Scientist: The target is the putative nucleotide-binding alpha-beta plait domain-containing protein from Rosaceae.

Target sequence: MSKLGLLRTSIRSTLAARSQNHRLLPSLLREPQRRFSTEAGQPPQDSAPVQPPPSLDATVDQFVQNPSGGVVYGKLLGITRNTLKTDIVNLLEGCNLRLEDVKVQYNGPFVPSGMMVQFPSQRAYETAFRAISRLGQVFRLERSDRQRWDAVTHYDGKTVLIEGIPRIANTEDVERFLSGTPYVSSSVQLFMKAAFPEPIRMATVRFPSQIQAMNAYITKNKGFIQNNQVLMRVLQ

Starting minibinder sequence: SEEEALEMMQQLVAYNDEEQVRDWFEGMFYEEQGPDAPYEEMEREFQEFLELWRGLKELYDELMAAANQ

This is the structural model for those sequences.
């Protein structure tokens, strides 16, 4: 069975069950769901509107004199949950990329959906495009822009996501769990995730450094909030 | 597998932009059919898929609204 064929069948079954008397489908509601709104204070990914130029005359002058400094933005699709920024920088080694030139784009439930890449030149972008094309159909590189780049948050290894928080837990419960770590006290943000058998909370927490975030992950991952084992991830 | 289909449904309901859905669908379509598959076939199947996605998205939004009450 093709993946698309199975997916269509699964969607049709899900919708049919809704119309037959069941308004809630446990598997869809109870499974991890991507938040597509301002969860953790983040704007929607990759759909941020392009900001209009300030004015026509000023825009023309800026474009003629300073055409974006040669920087070209791209969006990389086809990544998996395990794709690291370093994998992409190494894949595109001929393009003069550094880790800060790559942002991971997360959807609402913080599943990686793509990466935004800042290329130093049009030539670097073209080199990347050819390199990706030679790998077959695994990745796709699309042209993007500065506004979409700016809309994607640099978590930069300093934010930890906590999954599996009990539905009834509050911010104080999360802070108690994080006790002994140097988390930024005002940064804890809770949000709901649809899951089986009942919705559960997720939280994001910032740390002052990558090392502190990683240490918190190492020491607290798979710990418990109330009776739930939580899983943590450091957001790239 | 059925678990993969569920994971894909969860990924898809996180999209808010039909162009994101198109990009995802085109990738899957050509991965399965090969790069030489006719664009018109892809477009036709995408339009059918898009209707399914809109239904699924509406259901997901209703479930999330109920869960947040």
């Amino acid at each position: 069975m093709s993946k698309l064929g199975l997916l269509r069948t699964s969607i049709r079954s899900t919708l049919a069950a809704r119309s037959q008397n069941h308004r809630l489908l446990p598997s869809l509601l109870r499974e991890p769901q991507r938040r597509f709104s301002t969860e953790a204070g983040q704007p929607p990914q990759d759909s941020a509107p392009v900001q209009p130029p300030p004015s026509l005359d000023a825009t023309v002058d800026q474009f003629v004199q300073n055409p974006s400094g040669g920087v070209v933005y791209g969006k990389l699709l086809g990544i998996t949950r395990n794709t690291l920024k370093t994998d992409i920088v190494n894949l595109l080694e001929g393009c003069n990329l550094r880790l800060e030139d790559v942002k991971v784009q997360y959807n609402g439930p913080f599943v990686p959906s793509g990466m935004m890449v800042q290329f130093p030149s049009q030539r670097a972008y073209e080199t990347a495009f050819r390199a990706i094309s030679r790998l077959g159909q695994v990745f796709r590189l699309e042209r993007s822009d500065r506004q979409r780049w700016d809309a994607v948050t640099h978590y930069d290894g300093k934010t930890v996501l906590i999954e599996g928080i009990p539905r009834i837990a509050n911010t104080e419960d999360v802070e108690r769990f994080l006790s002994g770590t140097p988390y930024v006290s005002s940064s804890v943000q809770l949000f709901m995730k649809a899951a089986f058998p009942e919705p559960i909370r997720m939280a994001t927490v910032r740390f002052p450094s990558q090392i502190q975030a990683m240490n918190a992950y190492i020491t607290k991952n798979k710990g418990f909030i109330q009776n739930n084992q939580v899983l943590m991830r450091v957001l790239q | 597998s059925e678990e993969e289909a569920l994971e894909m449904m969860q990924q898809l309901v996180a999209y808010n932009d039909e162009e994101q859905v198109r990009d995802w669908f085109e990738g899957m379509f050509y991965e399965e059919q090969g790069p030489d598959a006719p664009y018109e076939e892809m477009e036709r199947e995408f339009q059918e898929f898009l209707e399914l996605w809109r239904g699924l998205k509406e259901l997901y939004d209703e479930l999330m609204a109920a869960a947040n009450q």

Colleague: Every structure and outcome here is computed, and none rests on a binding measurement.

Scientist: The first trial is P to E at position 35, in a binder loop. What happens?

Colleague: Computed binding stays about the same. Glutamate adds charge and backbone freedom, but the binder cannot be placed reliably on the target with either residue. The starting design remains the template.

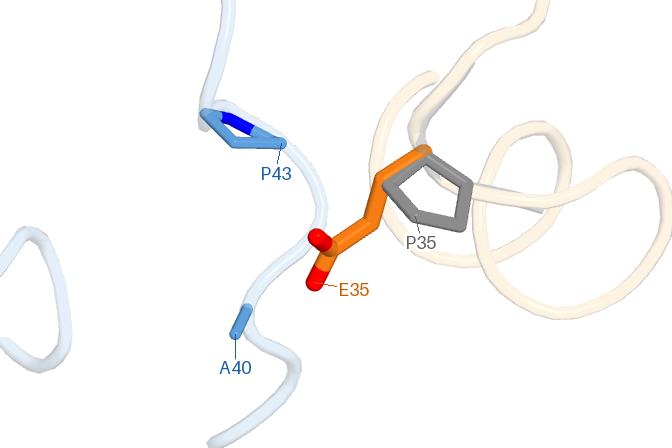
P to E at binder position 35 near target A40 and P43, with the old side chain gray, the new one orange and target residues blue. Throughout, dashed lines are the polar contacts of just the one model drawn; the text follows the consensus of the predictions, so the two can differ.

Scientist: What about A to I at position 5, in the first helix?

Colleague: Computed binding goes up. The binder now has a defined placement, with I5 resting against the target's L6 and L7. Isoleucine offers more hydrophobic surface than alanine, which probably gives it a foothold on those leucines. This design becomes the template.

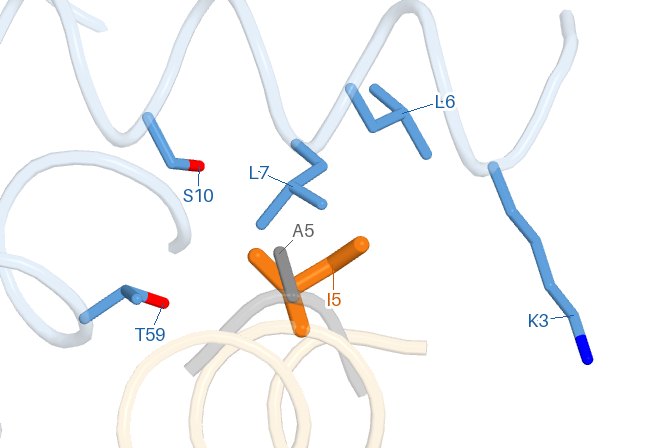
A to I at binder position 5, with target K3, L6, L7 and S10.

Scientist: Next come L to H at position 12, W to Y at 24, M to H at 28 and F to L at 29.

Colleague: That variant is predicted to bind far more weakly. In the template, binder L12 meets target L7, while W24, M28 and, lightly, F29 gather around target L4 from the second helix. The variant has no dependable placement. Polar histidines may suit this leucine patch poorly, though no single edit can be blamed.

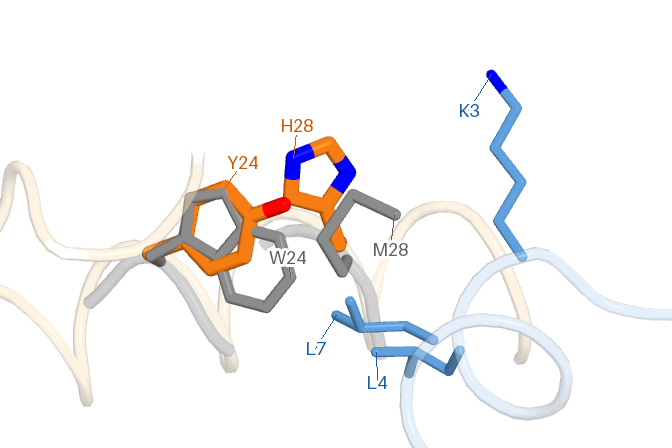
M to H at binder position 28 and W to Y at 24, with target K3, L4 and L7.

Scientist: And E to D at position 58, in the third helix?

Colleague: Computed binding hardly moves. Binder E58 forms a salt bridge with target R18, which the shorter aspartate only grazes. Meanwhile, binder N16 gains hydrogen bonds to target R146 and D150. Either these compensate or the bridge matters little. The template keeps E58.

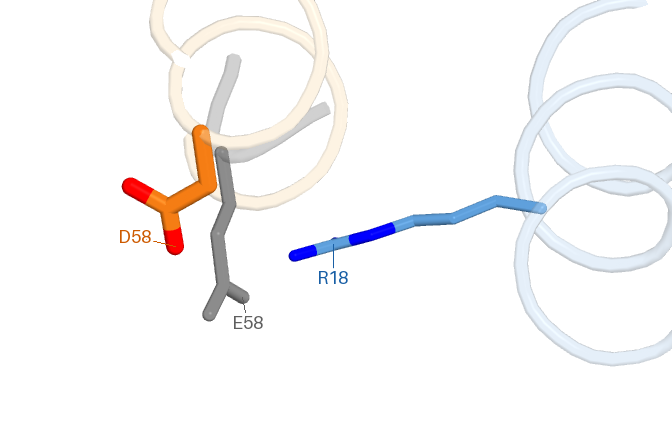
E to D at binder position 58, with target R18.

Scientist: How does G to F at position 27, in the second helix, fare?

Colleague: Predicted binding is essentially unchanged. Neither residue makes lasting contact with the target, so the added ring apparently has no partner in this pose. The template keeps its glycine.

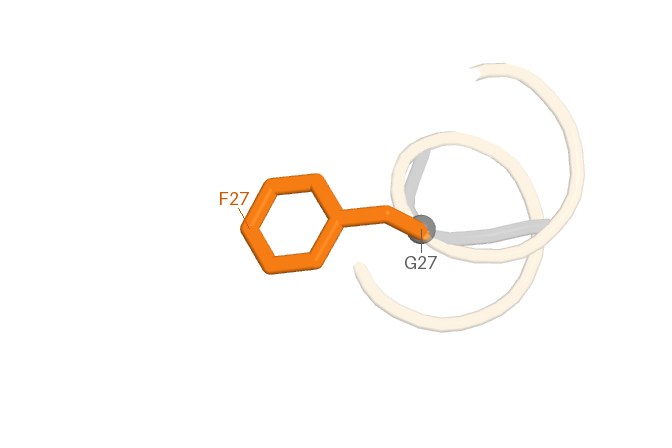
G to F at binder position 27, with no target residue near enough to draw.

Scientist: Take I to A at position 5, V to A at 13, G to P at 55 and L to R at 59.

Colleague: Computed binding goes down, and the placement becomes uncertain. The edits undo the helpful isoleucine and shrink binder V13, which lies against target F63. In the third helix, proline could distort the backbone, and arginine brings a positive charge to where binder L59 meets target L15 and R18. Any of these could contribute.

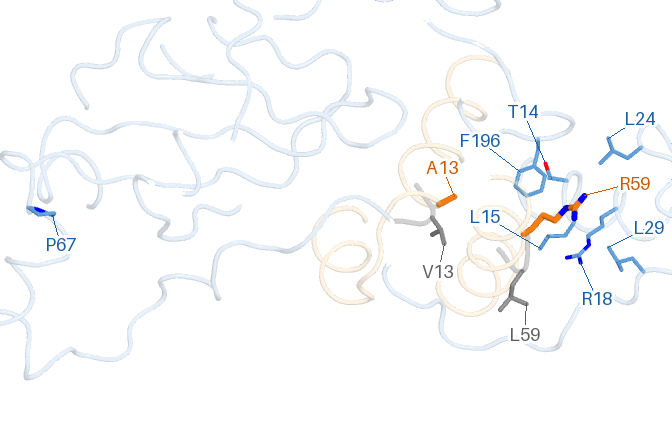
L to R at binder position 59 and V to A at 13, with target residues including T14, L15, R18 and P67.

Scientist: What does M to D at position 9, in the first helix, do?

Colleague: Computed binding drops sharply. Binder M9 lies against target T14 and F63, and with aspartate there the binder finds no reliable pose. A short, charged side chain probably cannot replace methionine's flexible hydrophobic reach, and would be costly to bury.

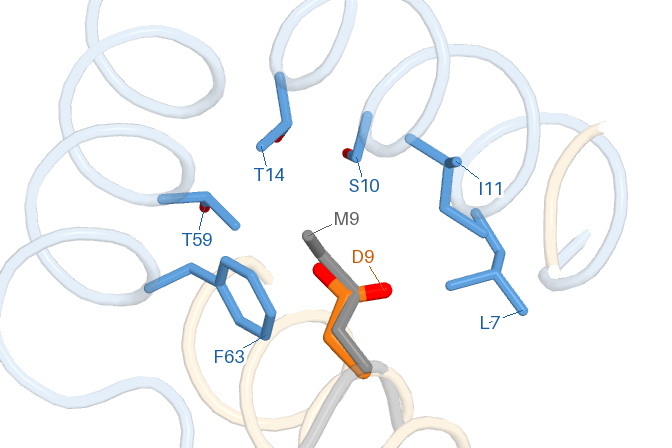
M to D at binder position 9, with target L7, I11, T14 and F63.

Scientist: And W to F at position 24, in the second helix?

Colleague: It is predicted to bind about as tightly as the template. Binder W24 covers target L4 and L7, whereas the smaller phenylalanine reaches only L7. Binder F49 also picks up a contact with target R8. A smaller ring seems adequate, but the edit is not carried forward from this trial.

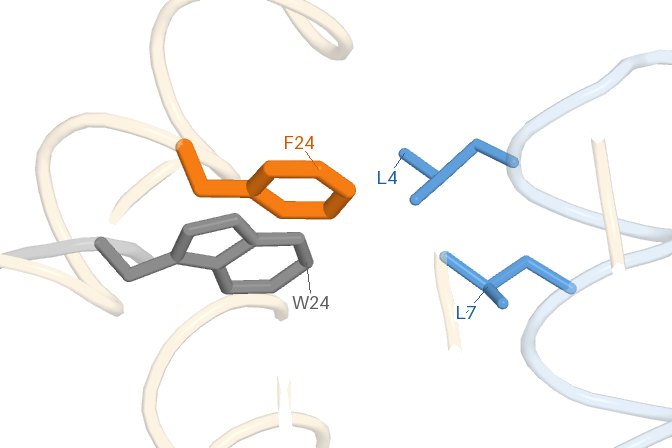
W to F at binder position 24, with target L4 and L7.

Scientist: Now M to Q at position 9, G to P at 55, L to R at 59 and M to Q at 64.

Colleague: This one is predicted to bind more weakly, and its position on the target is unresolved. Glutamine makes binder position 9 polar beside target F63, and also replaces binder M64, which just brushes target P67. The proline and arginine appeared in an earlier weakened variant too, so they are suspects, but neither is tested alone.

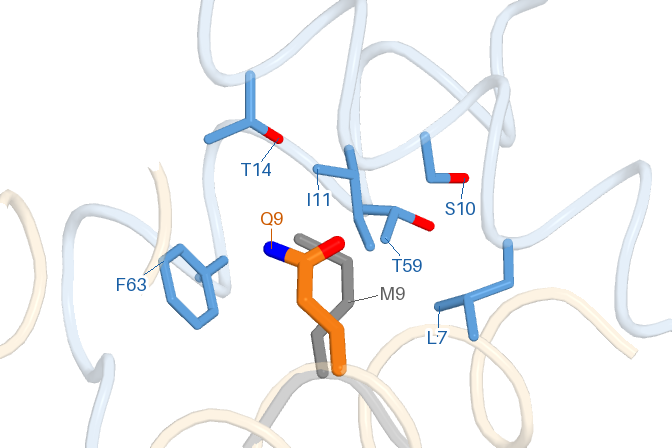
M to Q at binder position 9, with target L7, I11, T14 and F63.

Scientist: What about I to F at position 5, N to V at 16, E to G at 32 and E to K at 58?

Colleague: Computed binding falls steeply, with no trustworthy pose left. Binder E32 hydrogen-bonds to the backbone of target K3 and L4, which glycine has no side chain to do. Lysine at 58 would turn attraction to target R18 into repulsion. Phenylalanine may also crowd the site of binder I5, while binder N16 only skims target D150. Their effects cannot be separated.

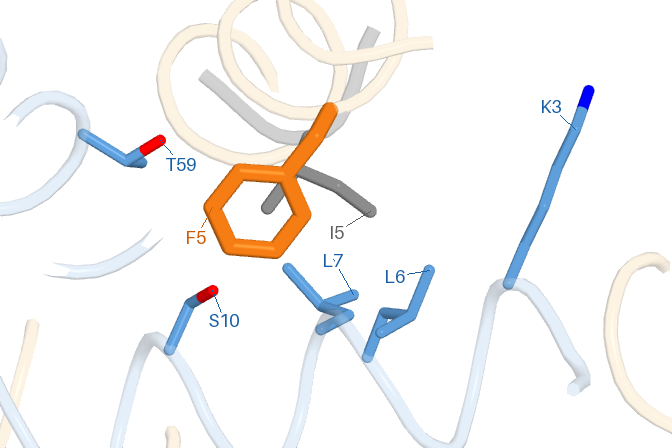
I to F at binder position 5, with target K3, L6, L7 and S10.

Scientist: How about M to A at position 28, in the second helix?

Colleague: Computed binding holds about level. Alanine still touches target L4 but no longer reaches K3, and binder E45 gains a backbone hydrogen bond with target R8. Methionine's length seems dispensable in this pose, though the template retains it.

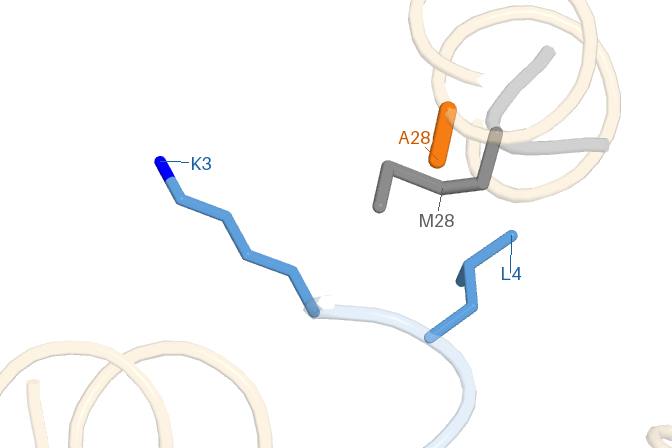
M to A at binder position 28, with target K3 and L4.

Scientist: And M to I at position 8, in the first helix?

Colleague: There is little change in predicted binding. Isoleucine keeps the hydrophobic contact with target L7 and gives up the one with K3, suggesting that the leucine is the more useful partner. The template stays as it is.

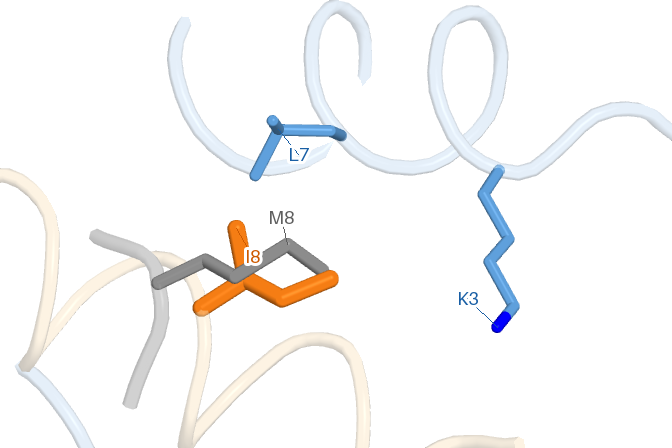
M to I at binder position 8, with target K3 and L7.

Scientist: Then E to A at position 7, W to F at 24, G to F at 27 and P to E at 35.

Colleague: Computed binding rises greatly, and this becomes the template. The pose shifts. Binder A7, F24 and F27 now surround target F196, with both rings also against A195 and F27 reaching I200. Before, binder W24 faced target L4 and L7, and the other edited positions had no stable contact. Binder E35 forms salt bridges with target R81 and R233 and a backbone hydrogen bond with R81. Binder Q11 bonds to the backbone of target A195, while binder L6 leaves target Q62 and F63.

Scientist: Does one edit account for that?

Colleague: None can be singled out. The edits at 24, 27 and 35 each did little alone in earlier designs, and the one at 7 is never isolated. Removing a charge beside target F196 may help the rings enclose it, with the glutamate securing the new pose.

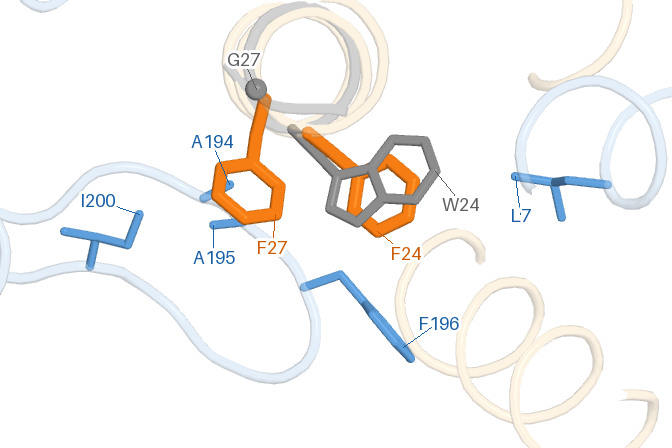
W to F at binder position 24 and G to F at 27, with target L7, A194, A195, F196 and I200.

Scientist: What follows from Y to D at position 15, M to F at 28, E to R at 32 and Q to S at 69?

Colleague: The variant is predicted to bind much more weakly, and no clear pose emerges. Aspartate removes the binder ring lying against target A194, and phenylalanine adds bulk beside target K3 and L4. Arginine cannot accept hydrogen bonds as binder E32 does at target S2, K3 and L4. Binder Q69 has no regular contact, so the other edits are likelier causes.

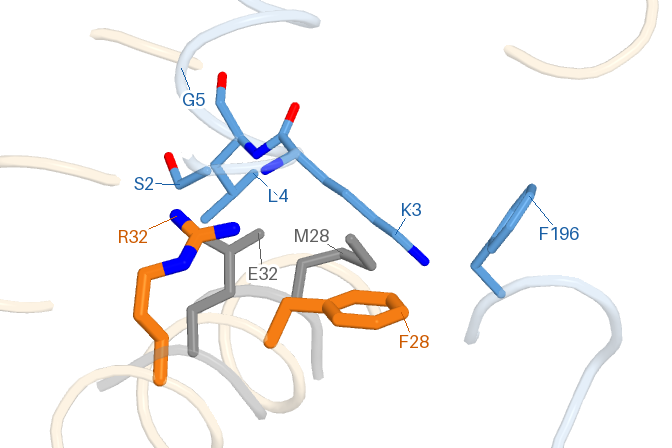
E to R at binder position 32 and M to F at 28, with target S2, K3, L4 and F196.

Scientist: And Y to W at position 15, in a loop, by itself?

Colleague: Computed binding goes down a long way. Tryptophan still touches target A194, but binder Q11 loses its hydrogen bond to target A195, binder D23 leaves target P109, and binder F27 leaves target F196. The larger ring probably pushes its neighbours out of register.

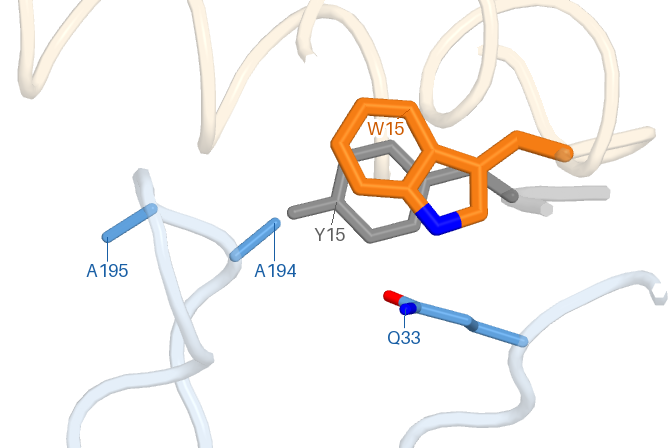
Y to W at binder position 15, with target Q33, A194 and A195.

Scientist: Consider E to T at position 4, Y to D at 30, D to Y at 36 and E to N at 58.

Colleague: Computed binding goes down. Binder T4 touches target F196 but lacks the glutamate's salt bridge to K3. Binder D30 trades the tyrosine's contacts with target R81 and V111 for a hydrogen bond to N107. Binder Y36 loses the hydrogen bond to target N82, and N58 a faint contact with target R18. The pose shifts, separating binder F27 from target F196. New contacts with target S27 and A194 apparently do not compensate, and the edits' shares are unknown.

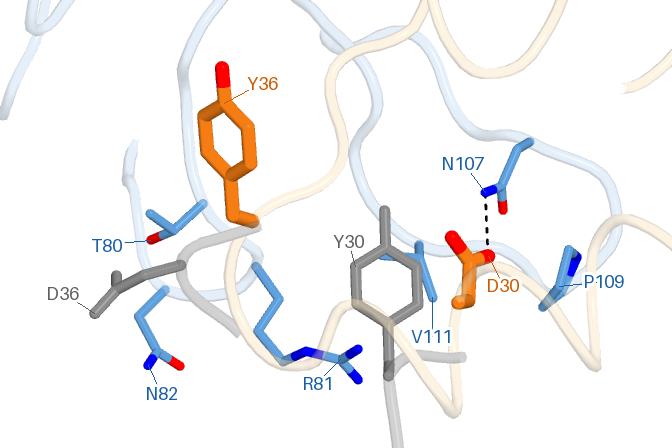
Y to D at binder position 30 and D to Y at 36, with target R81, N82, N107 and V111.

Scientist: What about V to A at position 13, in the first helix, alone?

Colleague: Predicted binding is much the same. In this pose neither residue consistently touches the target, which probably explains the tolerance. Binder M9 gains a contact with target T14, but the template keeps valine.

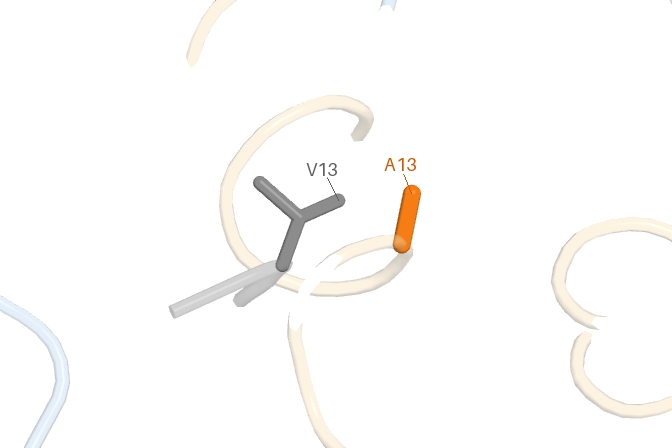
V to A at binder position 13, with no target residue near enough to draw.

Scientist: And A to T at position 37, in a loop?

Colleague: It is predicted to bind more tightly and becomes the template. Both residues only skim target I79 and T80, so the local contacts do not explain the gain. Threonine might steady the loop, and binder F29 now settles against target L4.

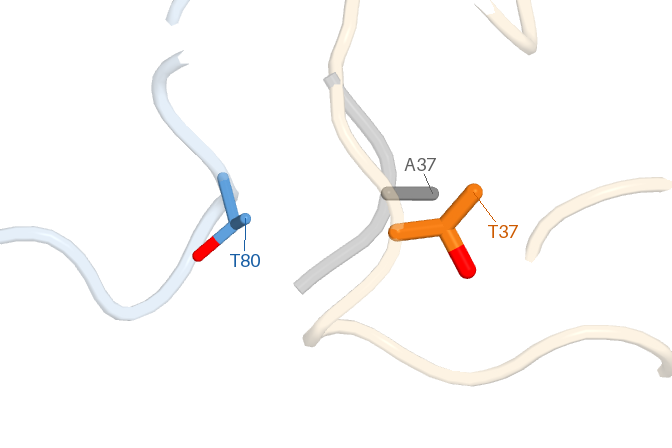
A to T at binder position 37, with target T80.

Scientist: Which design is best overall?

Colleague: That last template, which carries I5, A7, F24, F27, E35 and T37. It has a confidently modelled interface and is predicted to bind far more tightly than the start.

Its sequence is: SEEEILAMMQQLVAYNDEEQVRDFFEFMFYEEQGEDTPYEEMEREFQEFLELWRGLKELYDELMAAANQ

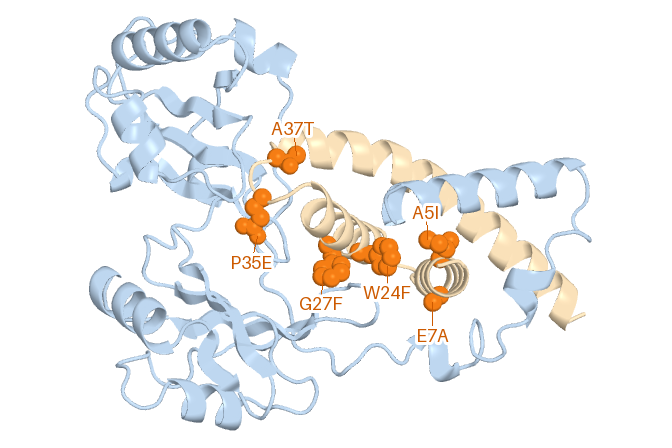
The final complex, with the target pale blue, the binder pale orange and side chains that differ from the start as orange spheres.

Scientist: So what does this target want from a binder?

Colleague: The predictions favor hydrophobic cover on two patches. One is the target's helix bearing L4, L6, L7 and I11, met by binder I5, M8, M9, L12, F25, F29 and F49. The other runs from target A194 to F196, met by a small A7, the rings of F24 and F27, and Y15.

They also favor acidic and polar partners around those patches: binder E35 at target R81 and R233, E32 at S2 to L4, Q11 at A195 and D36 at N82, with threonine at binder position 37. Apart from that threonine, the evidence for these comes from contacts and combined edits.

The clearest things to avoid are aspartate at binder position 9 and tryptophan at 15. Less certainly, the predictions disfavor histidines against the target's leucines, proline in the binder's third helix, and loss of the glutamate at binder position 32.